# Designing a minibinder for a SoxYZ-like carrier

The target is the quinoprotein dehydrogenase-associated SoxYZ-like carrier from Rhodospirillales, or possibly one domain of it.

Target sequence: MPFSRFLTVLRTGLLAGLLAGPVLAGPAAAFEVPYKDFYDELKRFEPRPGTERLALRTSLRAKDRNAELGPVEMRILTADGPQPVPVDAKNAFALPLNPAWVEEGARIELNQDPERFEIRVQVGMKLDDPTRFSYADVVAAFGQFDAVIGKEAGFFAFAVPSAKVLRVQCGTGCTATLAGPKGESTIAADDRGRVNIPKERRLLKENPTITLSRPALWTSISTKDSGTRD

Starting minibinder: GIKLWMPEPGIFIVDLDGYSEEEAEELFRMRYNQLAEFLSVLHMIEIDDGENFQYIIEVEQLGPRRWRLTVIKEDLN

Every structure here is computed, and every verdict on binding comes from a prediction rather than a measurement.

## The third strand and the helix

The first step is I56A, on the binder's third strand, where isoleucine rests against the target's L7. The prediction is essentially unchanged, so the starting design remains the incumbent. Alanine still reaches L7 and also meets the target's V9, suggesting that bulk is dispensable here.

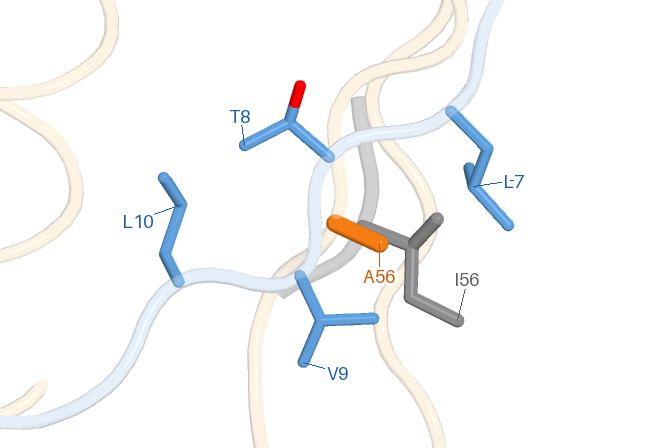
I56A beside target L7, T8, V9 and L10, with the old side chain gray, the new one orange and target residues blue. In every panel, a dashed line is a polar contact in that particular model; the text counts only contacts that most of the models share.

Q34L changes a helix glutamine that grazes the target's F155 and F156. The mutant ranks worse and is dropped. Leucine finds no lasting contact, though binder L69 now meets F156. Nearby aromatic rings are apparently not enough to make a hydrophobic side chain useful.

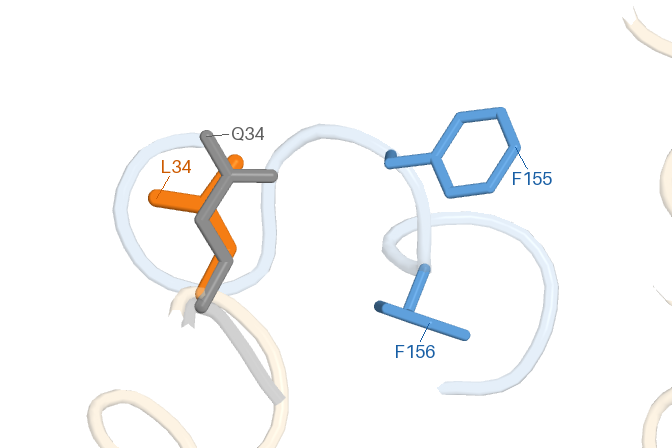
Q34L near target F155 and F156.

M44L replaces a methionine that lies against the target's T12, F45, I119, R120 and V121 and forms a backbone hydrogen bond with V121. It underperforms in silico. Leucine keeps that bond but packs against only F45 and I119, so methionine's longer, flexible chain probably fills the site better.

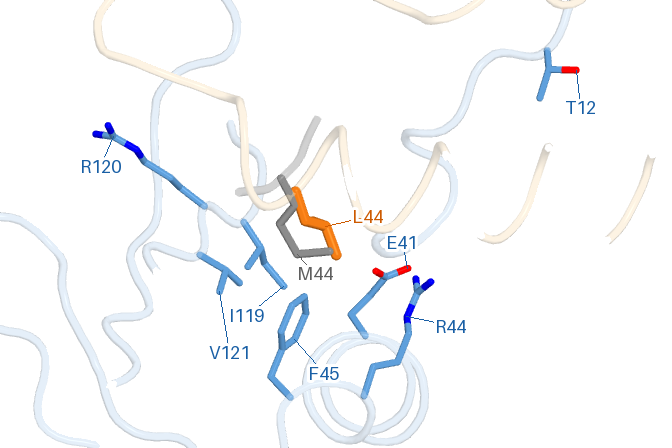
M44L among target T12, F45, I119, R120 and V121.

Back on the third strand, L62Y alters a leucine that only brushes the target's F3. This design comes out behind in the prediction. Tyrosine makes the same glancing contact, which leaves the loss unexplained.

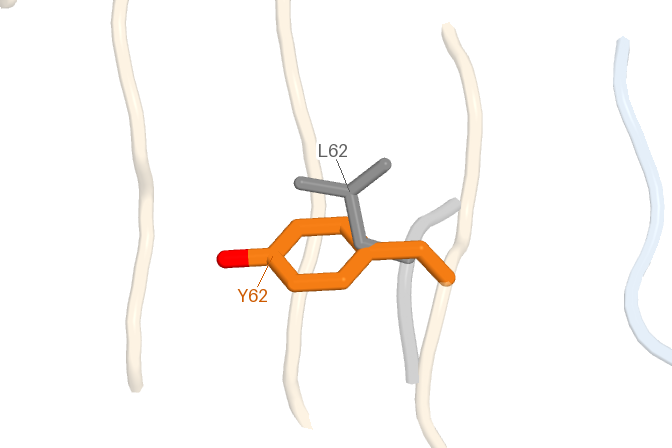
L62Y, with no target residue near enough to draw.

V41F enlarges a helix valine sitting against the target's R44, F45 and E152. The result is expected to be a stronger binder and becomes the incumbent. Phenylalanine keeps those partners and reaches the target's I149, while binder I45 picks up F145. The ring likely fills hydrophobic space that valine left open.

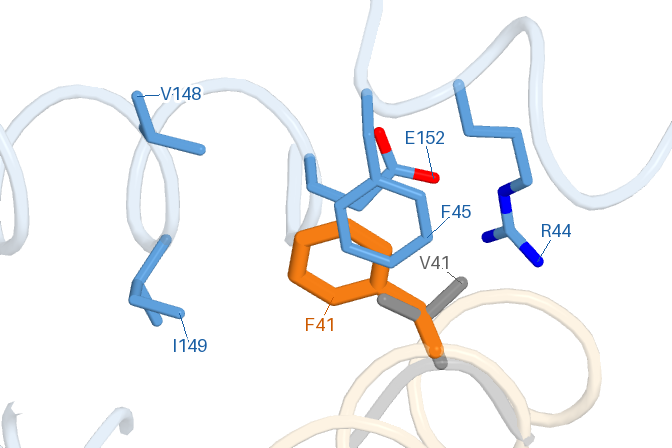
V41F with target R44, F45, I149 and E152.

## The sheet and its neighboring loops

Y55F removes the hydroxyl from a tyrosine whose backbone pairs with the target's L10. It ranks worse than the V41F incumbent. The pairing survives, but binder M44 and I45 lose touch with the target's I119 and F145, respectively. The hydroxyl may matter indirectly.

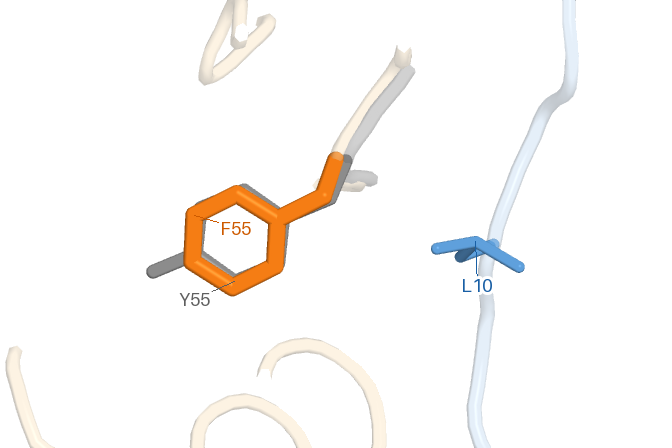
Y55F next to target L10.

D49Y swaps out a loop aspartate that forms a salt bridge with the target's R120 and contacts R192, partly through a backbone hydrogen bond. The mutant is expected to be a weaker binder. Tyrosine retains only the packing against R192, probably a poor substitute for a negative charge among arginines.

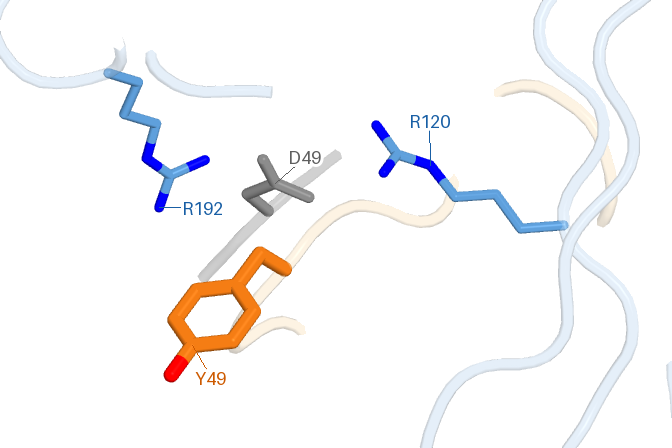
D49Y with target R120 and R192.

L62P returns to the leucine at the fringe of the target's F3. It underperforms in silico. Proline has no stable contact, and binder Q61 loses F3 too. Proline may distort the strand, but since tyrosine also fared poorly, leucine could be serving the binder's own fold.

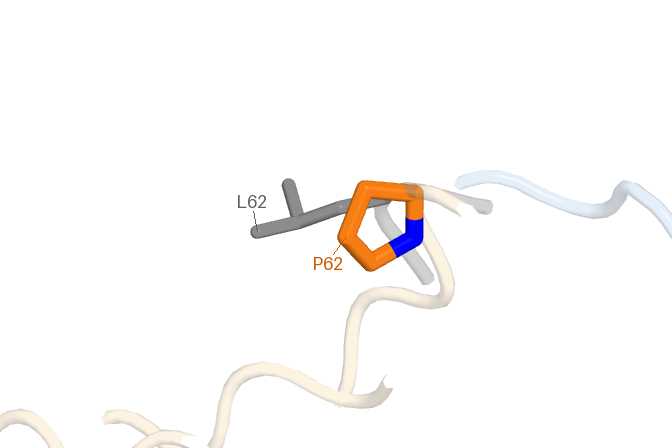
L62P, with no target residue within drawing range.

On the second strand, F12Y adds a hydroxyl to a ring nestled against the target's F156, F158 and A159. The design comes out behind in the prediction. Tyrosine holds the phenylalanines but loses A159, plausibly because a polar tip fits badly in this greasy patch.

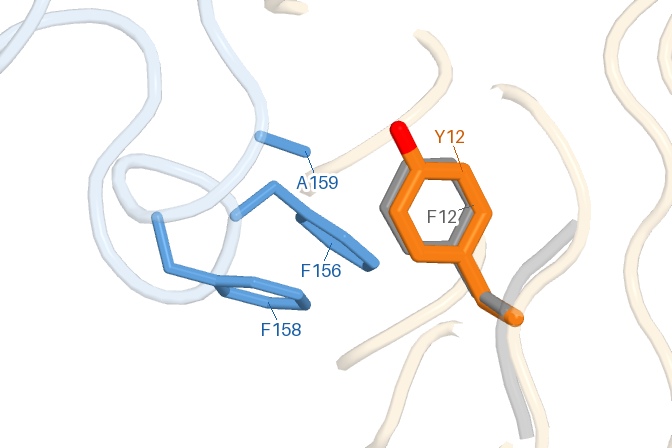
F12Y against target F156, F158 and A159.

Near the binder's C-terminus, L76Y replaces a leucine that scarcely reaches the target's R11. It ranks worse. Tyrosine does lie against R11, but binder N52 loses its hydrogen bond to that arginine, so the new contact may come at the expense of an existing one.

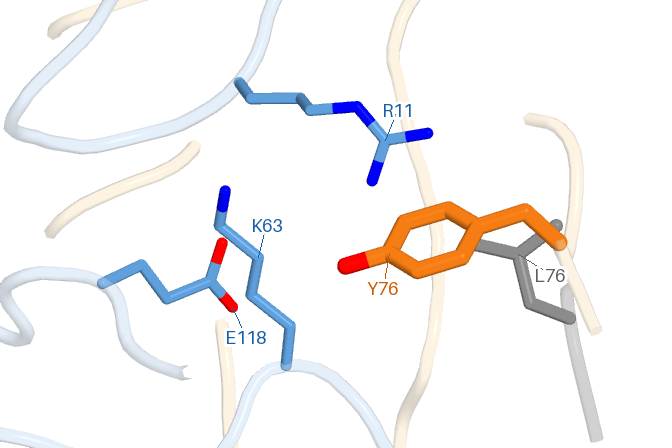
L76Y near target R11, K63 and E118.

V59Q changes a valine that touches the target's F6 and pairs with its backbone. The prediction comes out about level, and the incumbent stays. Glutamine preserves both interactions, suggesting that the backbone matters more here than the side chain.

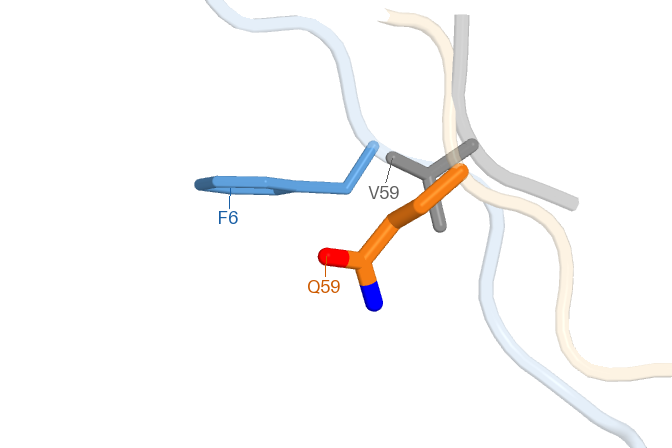
V59Q beside target F6.

Further along, Q61V replaces a glutamine that leans on the target's F3 and pairs with the backbone of S4. It is expected to be a weaker binder. Valine keeps the pairing but packs against S4 instead, and may simply be too short to reach F3.

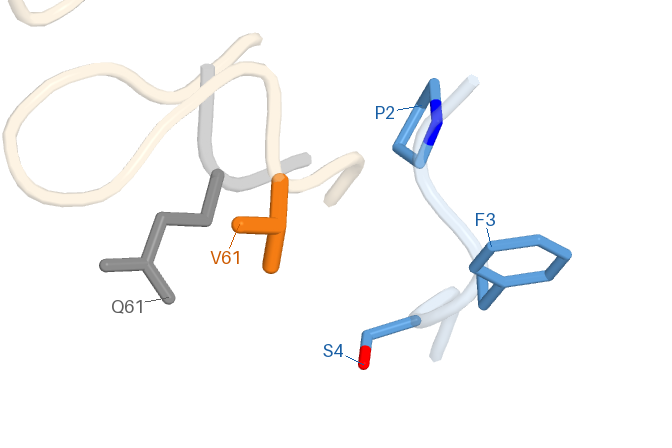
Q61V with target P2, F3 and S4.

## The helix and the loop that follows it

The next step is R31I+H43Y+I47P+Q54R. In the incumbent, R31 touches the target's F155, H43 hydrogen-bonds to T12, I47 contacts R61 and R120, and Q54 rests on V9. The combination outperforms in silico and becomes the new incumbent.

I31 now spans the target's F155 and F156, Y43 hydrogen-bonds to R11 and E118, P47 moves to S222, and R54 stays on V9. Binder Q34 also gains a hydrogen bond to the F155 backbone. Better coverage of the aromatic loop and tyrosine's longer reach could both help, but no single mutation can be credited.

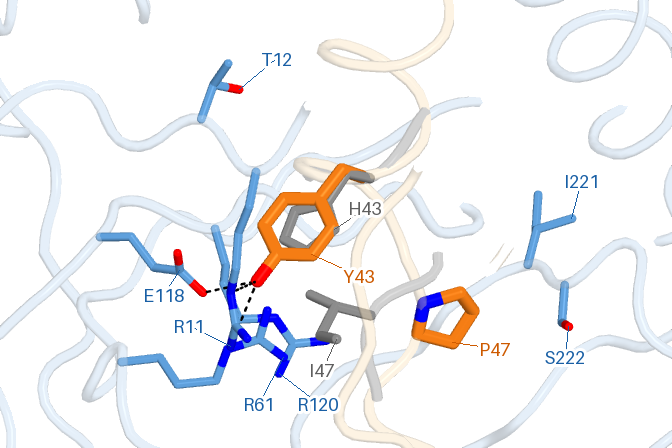
H43Y and I47P with target R11, T12, R61, E118, R120 and S222.

F28L+F38I+P47G+E60R follows. Binder F28 has no regular target partner, F38 sits among the target's I149, E152, A153 and V160, P47 touches S222, and E60 touches R5. This set ranks worse and is discarded.

L28 remains out of contact, I38 loses I149 and V160, G47 makes a backbone hydrogen bond to R120, and R60 leaves R5 and merely skims F3. Removing the well-packed ring at 38 is a plausible cause, though the mutations are not tested separately.

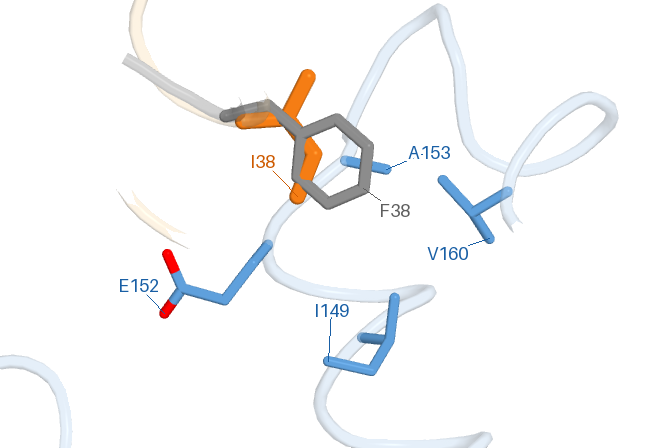
F38I with target I149, E152, A153 and V160.

Then comes Q34L+Y43N+I45V+L69A. Beforehand, Q34 engages the target's G154 and F155, Y43 bonds to R11 and E118, I45 packs against F45, V123 and F145, and L69 grazes F156. The design comes out far behind in the prediction.

The binder shifts position on the target. L34 and N43 lose their predecessors' hydrogen bonds, V45 keeps only the target's F45, and A69 has no lasting contact. Q34L was unfavorable alone in the starting design, but the large drop may reflect several anchors loosening together.

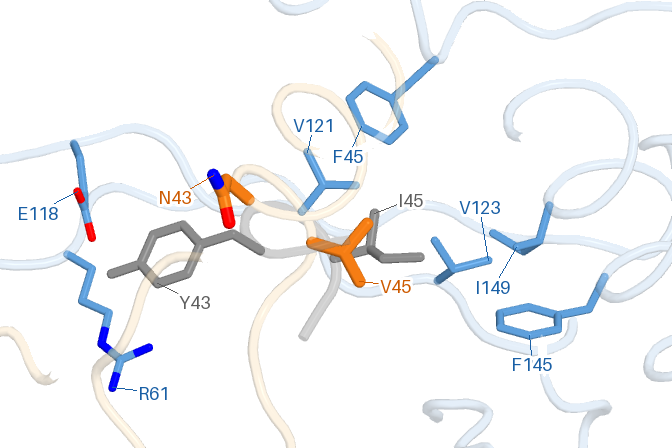
I45V and Y43N with target F45, E118, V123 and F145.

Q34N shortens the glutamine that touches the target's G154 and F155 and hydrogen-bonds to the F155 backbone. It is expected to be a stronger binder and takes over as the incumbent. Asparagine bonds to the backbones of both A153 and F155. A short amide seems well placed to satisfy the end of this target helix, something leucine cannot do.

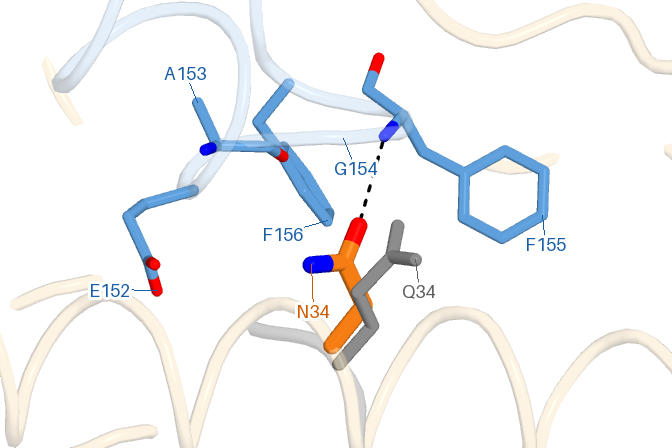
Q34N with target A153, G154, F155 and F156.

## The charged rim

G50D adds a charge at a loop glycine that barely reaches the target's R65 and R192. It ranks about the same and is not kept. Aspartate forms a salt bridge with R192, but binder Y43 and E46 lose backbone hydrogen bonds to the target's R120, so gains and losses may cancel.

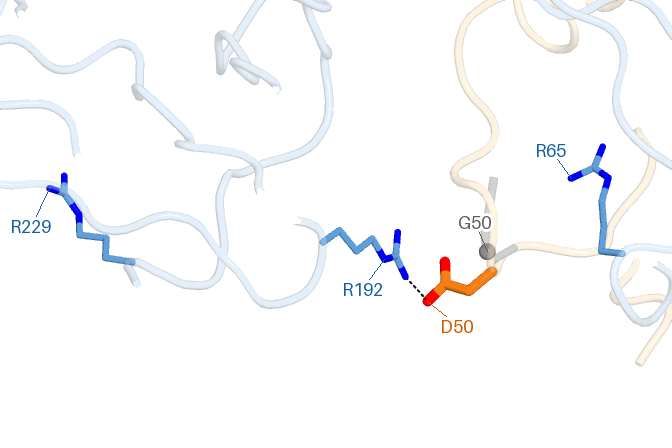
G50D near target R65, R192 and R229.

On the fourth strand, K73D reverses the charge of a lysine lying close to the target's like-charged K224. The mutant underperforms in silico. Aspartate makes no steady contact, while binder Y43 loses its bond to the target's R120 and binder R54 leaves V9. Any relief from repulsion seems outweighed, though the contacts do not show why.

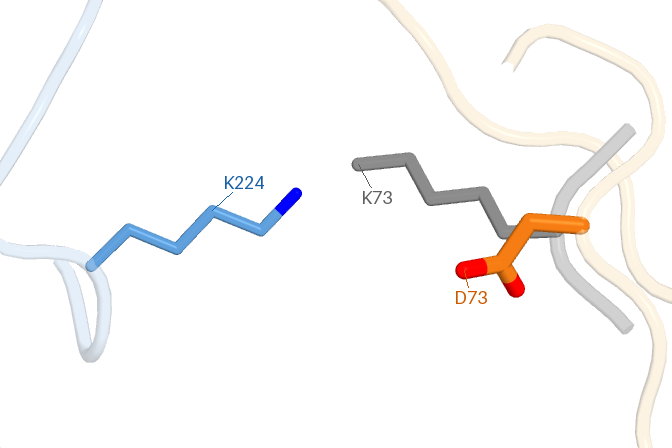
K73D near target K224.

## The whole interface

The best design carries R31I+Q34N+V41F+H43Y+I47P+Q54R. It ranks far better than the start, and its interface is predicted with confidence.

Final minibinder: GIKLWMPEPGIFIVDLDGYSEEEAEELFRMIYNNLAEFLSFLYMIEPDDGENFRYIIEVEQLGPRRWRLTVIKEDLN

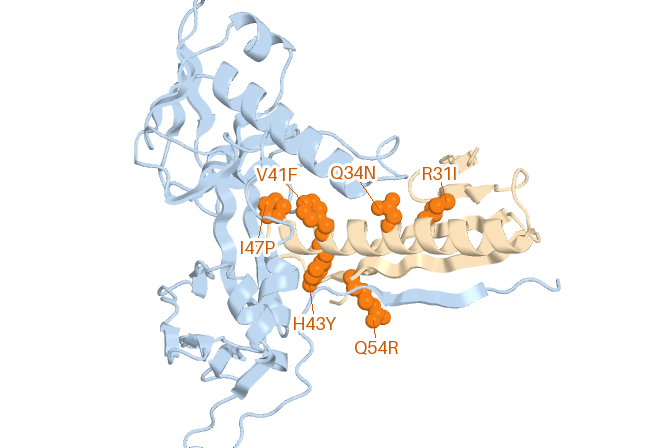
The final complex, with the target pale blue, the binder pale orange and the changed side chains as orange spheres.

The predictions favor a binder whose helix fills the hydrophobic surface around the target's F45, I119, V121 and I149. That means phenylalanine at binder position 41 and methionine at 44, probably supported by phenylalanine at 38 and isoleucine at 45. The target's F155, F156 and F158 are covered by nonpolar binder residues, including L4, M6, F12 and I31, with asparagine at 34 bonding to the adjacent backbone. Tyrosine at 43 reaches the target's E118, although its benefit is never isolated.

Binder positions 55, 57 and 59 pair with the target's N-terminal strand through their backbones. Alanine at 56 and glutamine at 59 are tolerated, whereas Y55, Q61 and L62 are best left alone, as is the acidic D49 near the target's arginines. The predictions disfavor leucine at 34 or 44, a hydroxyl on the ring at 12 and tyrosine at 76, and they give no reward for adding negative charge at 50 or 73.